Scientist: The binder covers a largely helical face of a bacterial four-helix bundle protein, along with an adjoining loop and the start of the chain.

The target sequence is: MYRFALEIIRFIDELPKGKTTETIDNQPLRSSTSIGANIVEANSVSSKKGFINFFNYALKSANETKFWLGLLRDSGKADKDGSNNLLRETTEIANILASSILTLKGKK

The starting binder, an 89-residue minibinder, is: MSEKERRKKIYAAIGGFIALRVLKQLRKKDPKLGEQYLDVMVKYMGNLDKQYEVIEKIIKDDKGFSEEEKEEILDQLKIAIDLMKKARQ

Predicted starting complex, target first:
Amino acid sequence: MYRFALEIIRFIDELPKGKTTETIDNQPLRSSTSIGANIVEANSVSSKKGFINFFNYALKSANETKFWLGLLRDSGKADKDGSNNLLRETTEIANILASSILTLKGKK
Amino acid sequence: MSEKERRKKIYAAIGGFIALRVLKQLRKKDPKLGEQYLDVMVKYMGNLDKQYEVIEKIIKDDKGFSEEEKEEILDQLKIAIDLMKKARQ
């Protein structure tokens, strides 16, 4: 469901405003939106190798999203239950991307 | 950044996520369906309408899905394709 991107936006909008949160809070929005954007970019290339490269970029963005969400949770700046839910969903996305890359590289 | 560019980034993010969600659902049902979905995306990269057409037939022909499951997955796939097309306009 596209709900994951909306959940990230709502999560960021609910963060307390402050000097440290303003520096960090844009990073999970940027990295999470990059996941989907890289899937779209994979459809704009002309080679399987290029397609796989954009899936790798999406995986990298998913791992960055996990890092930033974990930092916000562990720093006490964000709701722990909301952070953990988004981390679970982001981990599922990363696992799908990793297994898909292996399928594309090794089985074909 | 212009409002048009911001909308395109949102369309891309949401469309790409839904496409990955469809992939997850197909893989959970049958790993071969997930593999077919990826193969179609690669074979018809750059032609989103053709991707939808081929994947739609694969899903409709599958014996393991209920009719309700087929409709739900195809609705999600159609939304993903439409958003990805809007992101490229």

What holds them together?

Colleague: The binder's first helix lies along hydrophobic target residues, including Ile39, Ile93, Ile96 and Leu97. Its second helix reaches target Phe51 and Phe55, a loop meets target Asn43, and its fourth helix touches target Val40. All structures and binding effects here are computed, and none has been checked by experiment.

Scientist: Each design mutates the parent sequence, the best binder so far. What does valine 42 to tryptophan do in the second helix?

Colleague: Predicted stability hardly changes. Tryptophan lies against target Lys48 and Phe51 just as valine does, while binder Arg21 loses touch with target Met1. The parent stays.

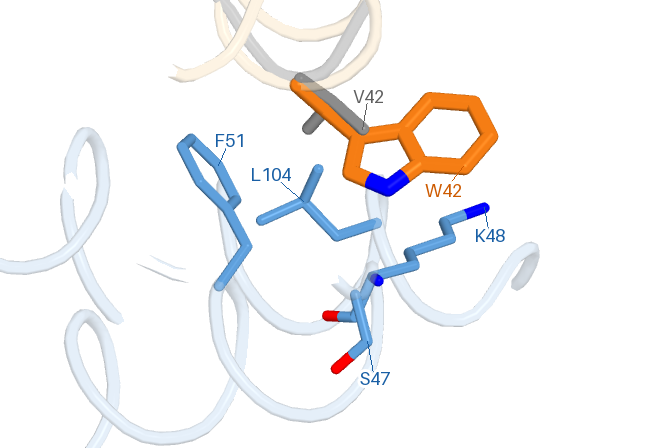
Valine 42 to tryptophan near target Lys48 and Phe51, with the old side chain gray, the new one orange and target residues blue. In every panel, a dashed line is a polar contact in that particular model; the description keeps to bonds found in a majority of the models.

Scientist: And leucine 23 to isoleucine, in the first helix?

Colleague: That is predicted to be neutral, so it is not kept. Both similarly sized hydrophobic side chains rest on target Ile96.

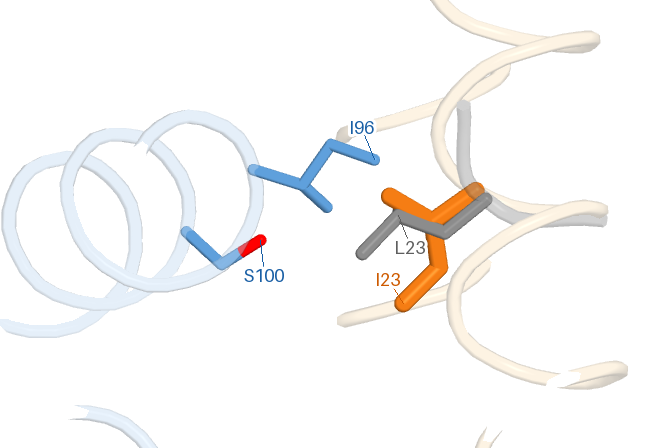
Leucine 23 to isoleucine, with target Ile96 and Ser100.

Scientist: What about leucine 23 to alanine?

Colleague: It is predicted to destabilize the complex and is dropped. Alanine scarcely reaches target Ile96. Together with the isoleucine result, this suggests the position needs enough hydrophobic bulk to cover that residue.

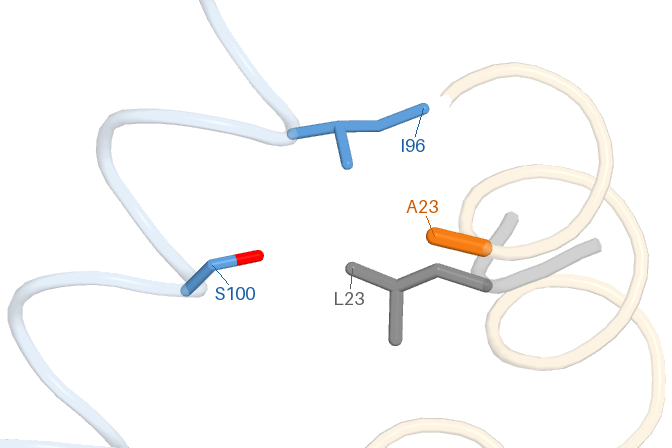
Leucine 23 to alanine, with target Ile96 and Ser100.

Scientist: How does methionine 41 to alanine fare, in the second helix?

Colleague: The prediction is essentially unchanged, and methionine stays. Alanine still meets target Phe51, so the longer side chain apparently adds little.

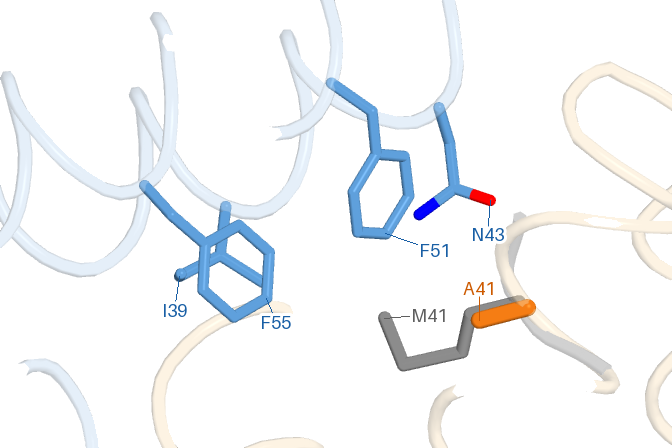
Methionine 41 to alanine near target Phe51 and Phe55.

Scientist: Suppose we combine leucine 20 to tryptophan and arginine 27 to tryptophan, both in the first helix.

Colleague: The pair is predicted to destabilize the complex and is discarded. Binder Trp20 keeps leucine's contacts with target Ile39 and Leu97 and adds Phe55. Binder Trp27 replaces arginine's hydrogen bond to target Ser99 with packing against Ser99 and Thr103. The rings may be too bulky, but neither mutation can be blamed individually.

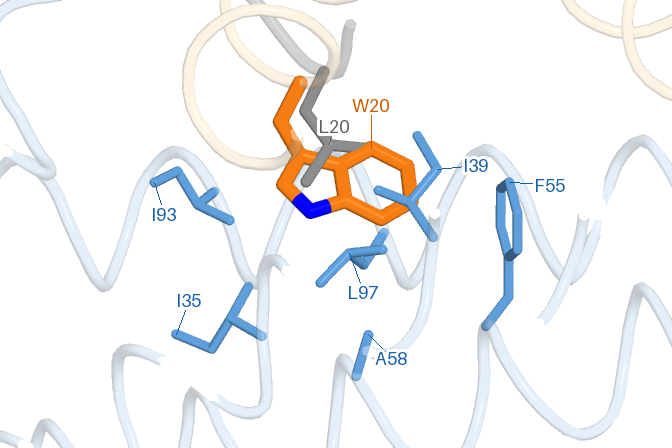
Leucine 20 to tryptophan among target Ile39, Phe55, Ile93 and Leu97.

Scientist: What happens with arginine 88 to leucine, in the fourth helix?

Colleague: This design is predicted to stabilize the complex greatly, and it becomes the parent sequence. Both residues contact target Val40, so the gain probably comes from chemistry: leucine gives valine a nonpolar partner without bringing a charge that needs water around it.

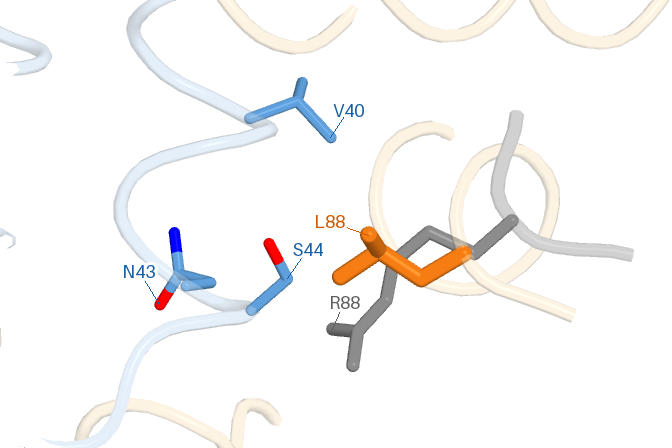
Arginine 88 to leucine beside target Val40, Asn43 and Ser44.

Scientist: And methionine 41 to phenylalanine?

Colleague: We leave it behind, as it is predicted to destabilize the complex. The ring contacts target Phe51 as methionine does, and the backbone of binder Gly46 even gains a hydrogen bond to target Asn43. The contacts do not explain the loss, though a rigid ring may fit poorly where alanine or flexible methionine is comfortable.

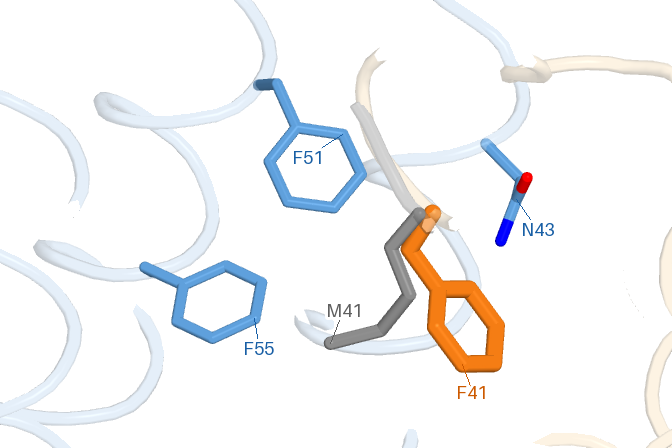
Methionine 41 to phenylalanine near target Asn43, Phe51 and Phe55.

Scientist: How about arginine 27 to tyrosine?

Colleague: Tyrosine is predicted to stabilize the complex and joins Leu88 in the parent sequence. Arginine's hydrogen bond to target Ser99 gives way to packing on target Ile96. Covering that hydrophobic side chain is plausibly worth more than the polar contact.

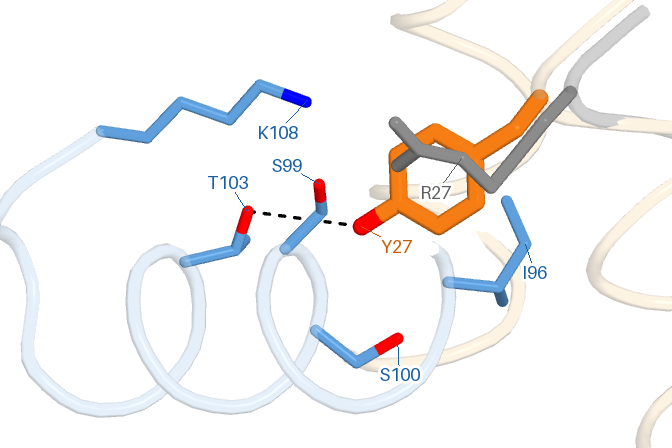
Arginine 27 to tyrosine, with target Ile96, Ser99 and Thr103.

Scientist: What does valine 42 to tryptophan do in this parent?

Colleague: Predicted stability stays level, so valine remains. The ring adds target Leu104 to the existing Lys48 and Phe51 contacts, and binder Gly46 gains the hydrogen bond to target Asn43, without evident benefit.

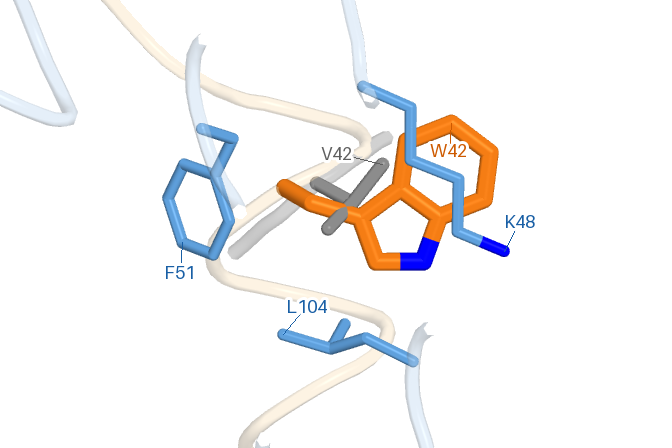
Valine 42 to tryptophan beside target Lys48, Phe51 and Leu104.

Scientist: And methionine 45 to arginine, in the binder's loop?

Colleague: It makes no appreciable predicted difference and is not adopted. Methionine lies along target Val45, Ser46, Ser47 and Phe51. Arginine keeps Ser47 and Phe51 and hydrogen bonds to the Ser46 backbone, perhaps an even trade for the lost packing.

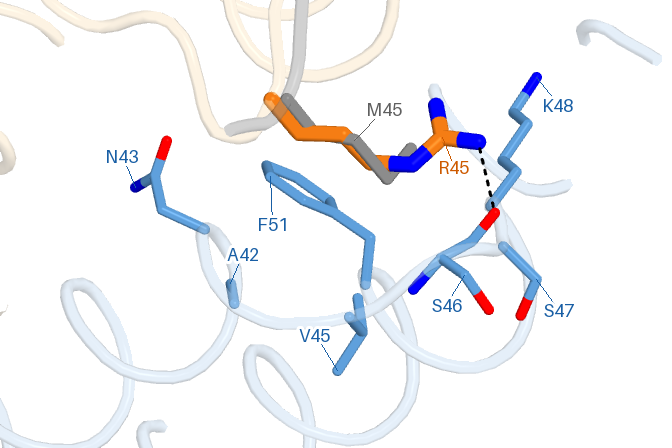
Methionine 45 to arginine near target Val45, Ser46, Ser47 and Phe51.

Scientist: What if alanine 13 to glycine, in the first helix, accompanies valine 42 to tryptophan?

Colleague: The complex is predicted to be about as stable as before, so the parent stands. Alanine's contact with target Thr33 fades, with glycine only grazing Thr33, Gly36 and Ala37. Tryptophan again reaches target Lys48, Phe51 and Leu104. As it is neutral alone, the alanine methyl group seems to matter little.

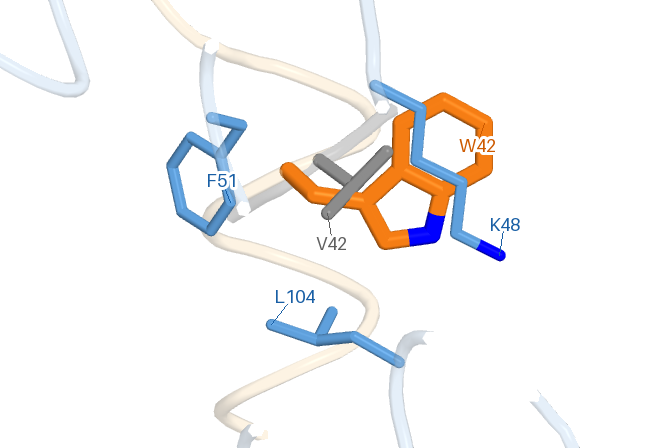
Valine 42 to tryptophan, with target Lys48, Phe51 and Leu104.

Scientist: And valine 42 to tryptophan with methionine 45 to arginine?

Colleague: Together they are predicted to stabilize the complex, and both enter the parent sequence. Tryptophan adds target Ser47 to Lys48 and Phe51. Position 45 leaves the target loop and Phe51, with arginine settling against target Asn43. That asparagine also gains the Gly46 hydrogen bond and a contact from binder Leu88, while binder Met41 leaves target Phe51. Since each mutation is neutral alone, the benefit appears to come from their rearranging together.

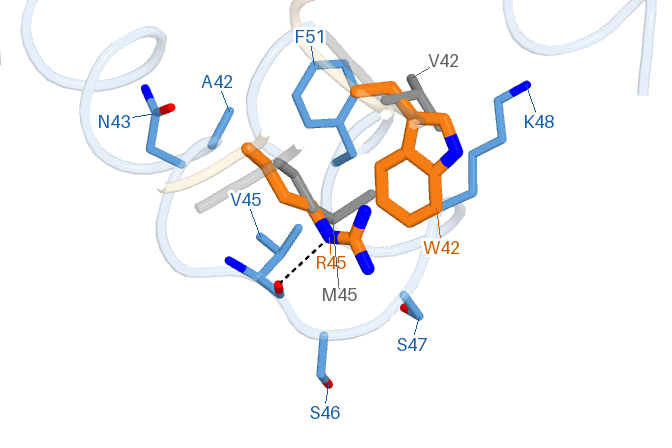
Methionine 45 to arginine and valine 42 to tryptophan, with target Asn43, Ser47, Lys48 and Phe51.

Scientist: What about isoleucine 79 to leucine, in the fourth helix?

Colleague: No real change is predicted, and isoleucine stays. It only brushes target Met1, and leucine has no consistent target contact, so little seems at stake.

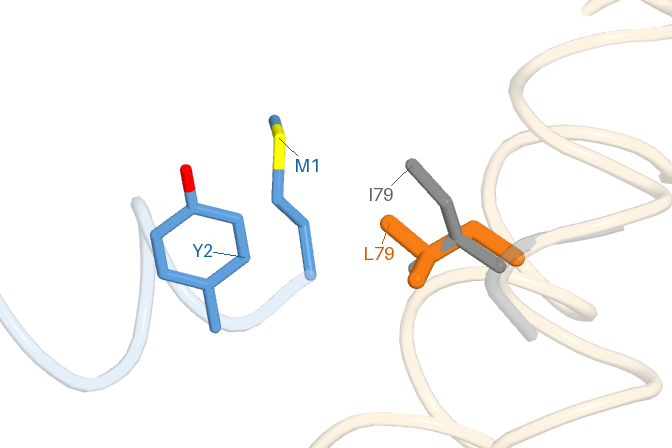
Isoleucine 79 to leucine near target Met1 and Tyr2.

Scientist: How does phenylalanine 17 to tyrosine fare, in the first helix?

Colleague: It is predicted to match the parent, which we retain. Either ring sits against target Phe4, Glu89 and Ile93. The hydroxyl adds a hydrogen bond to Glu89, which may merely repay the cost of shedding water.

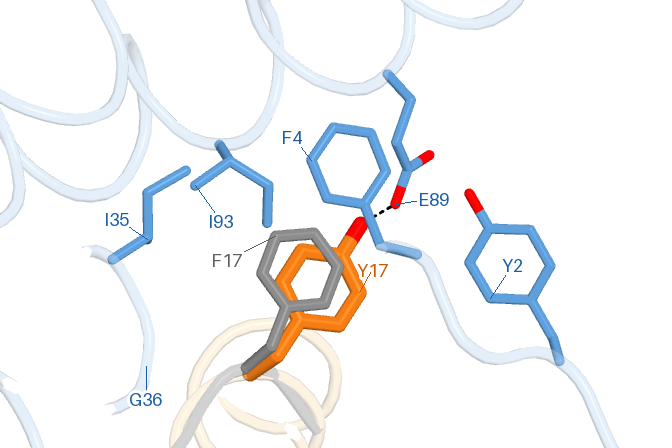
Phenylalanine 17 to tyrosine among target Phe4, Glu89 and Ile93.

Scientist: In the same helix, what about glycine 16 to alanine with isoleucine 18 to phenylalanine?

Colleague: This design is predicted to destabilize the complex severely and is rejected. Glycine only skims target Gly36, Ile39 and Val40, whereas alanine presses on Gly36 and Ile39. Phenylalanine loses isoleucine's contact with target Met1. Binder Ala12, Phe17 and Leu20 also lose target Ala37, Glu89 and Ile39, respectively, though binder Ala87 gains Val40. The helix may be displaced, but this pair cannot show which mutation is responsible.

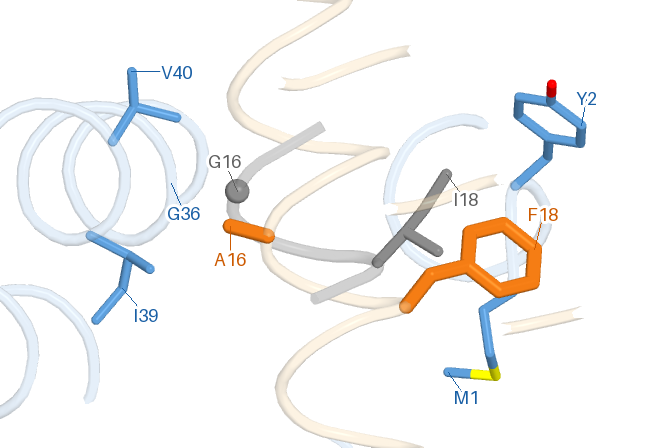
Glycine 16 to alanine and isoleucine 18 to phenylalanine, with target Met1, Gly36 and Ile39.

Scientist: And glycine 16 to serine alone?

Colleague: That too is predicted to destabilize the complex severely, so glycine stays. Serine contacts target Gly36 and Ile39 and hydrogen bonds to the Gly36 backbone, yet the surrounding contacts shift just as in the alanine design. The helices probably approach so closely that even a small side chain wedges them apart.

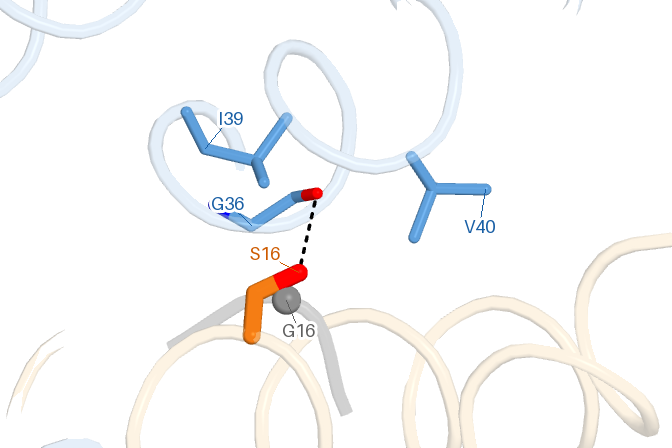
Glycine 16 to serine opposite target Gly36, Ile39 and Val40.

Scientist: What does leucine 20 to lysine do?

Colleague: It is predicted to destabilize the complex greatly and is dropped. Leucine nestles among target Ile39, Ile93 and Leu97. The lysine design has no reliably modeled binding arrangement, so its contacts are uncertain, but burying a charge in that hydrophobic patch would likely be costly.

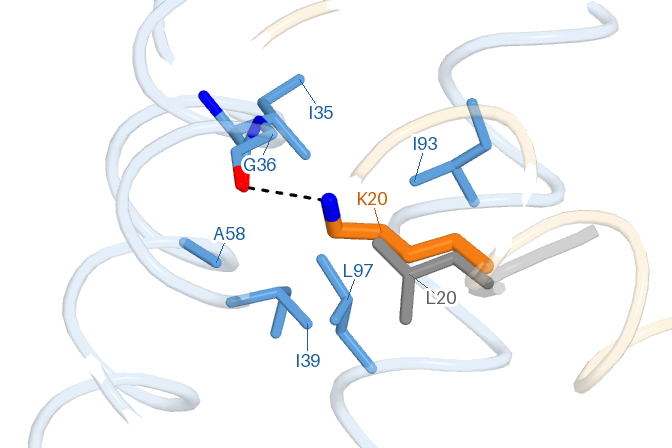
Leucine 20 to lysine, with target Ile39, Ile93 and Leu97.

Scientist: And arginine 45 to phenylalanine?

Colleague: Phenylalanine is predicted to destabilize the complex, so arginine stays. The ring abandons target Asn43 for Val45, Ser46, Ser47 and Phe51, the surface methionine occupies in earlier designs. Binder Leu38 gains target Leu104, but binder Leu88 loses Asn43, and binder Tyr27 loses a hydrogen bond it makes to target Thr103 in the parent. This seems to undo the arrangement that Trp42 and Arg45 reach together.

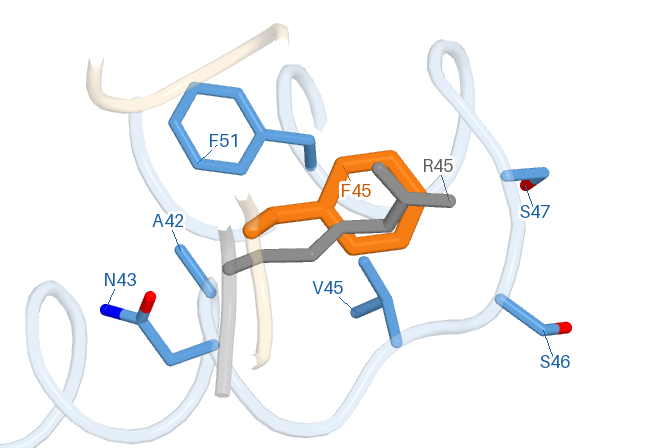
Arginine 45 to phenylalanine near target Asn43, Val45, Ser46, Ser47 and Phe51.

Scientist: Which design is best overall?

Colleague: The one combining arginine 88 to leucine, arginine 27 to tyrosine, valine 42 to tryptophan and methionine 45 to arginine. Its interface is confidently modeled, and it is predicted to form a much more stable complex than the starting binder.

Its sequence is: MSEKERRKKIYAAIGGFIALRVLKQLYKKDPKLGEQYLDVMWKYRGNLDKQYEVIEKIIKDDKGFSEEEKEEILDQLKIAIDLMKKALQ

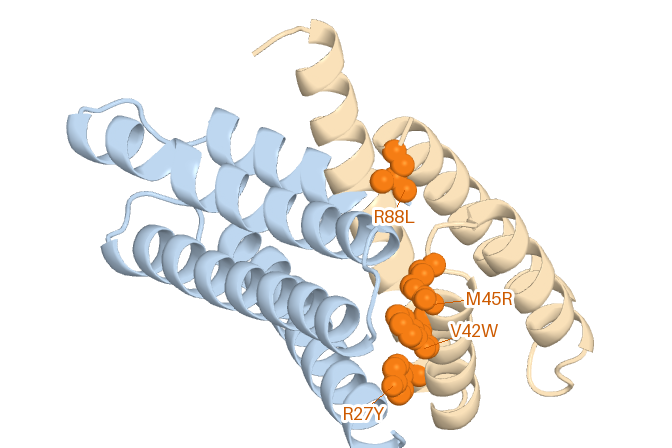
The whole final complex, with the target pale blue, the binder pale orange and side chains that differ from the start as orange spheres.

Scientist: So what does this target want from a binder?

Colleague: The predictions favor a closely seated first helix, with glycine at binder position 16 opposite target Gly36, phenylalanine or tyrosine at 17, and leucine at 20 among target Ile39, Ile93 and Leu97. Target Ile96 is best covered by leucine or isoleucine at 23 and tyrosine at 27, and target Val40 by leucine at 88. Around target Asn43 and Phe51, they favor binder Trp42 and Arg45 as a pair.

They argue against a side chain at binder position 16, a charge at 20, shrinking 23 to alanine, phenylalanine at 41 or 45, and paired tryptophans at 20 and 27. Extra contacts or hydrogen bonds alone do not ensure a predicted gain: the side chain has to suit the space and chemistry it meets.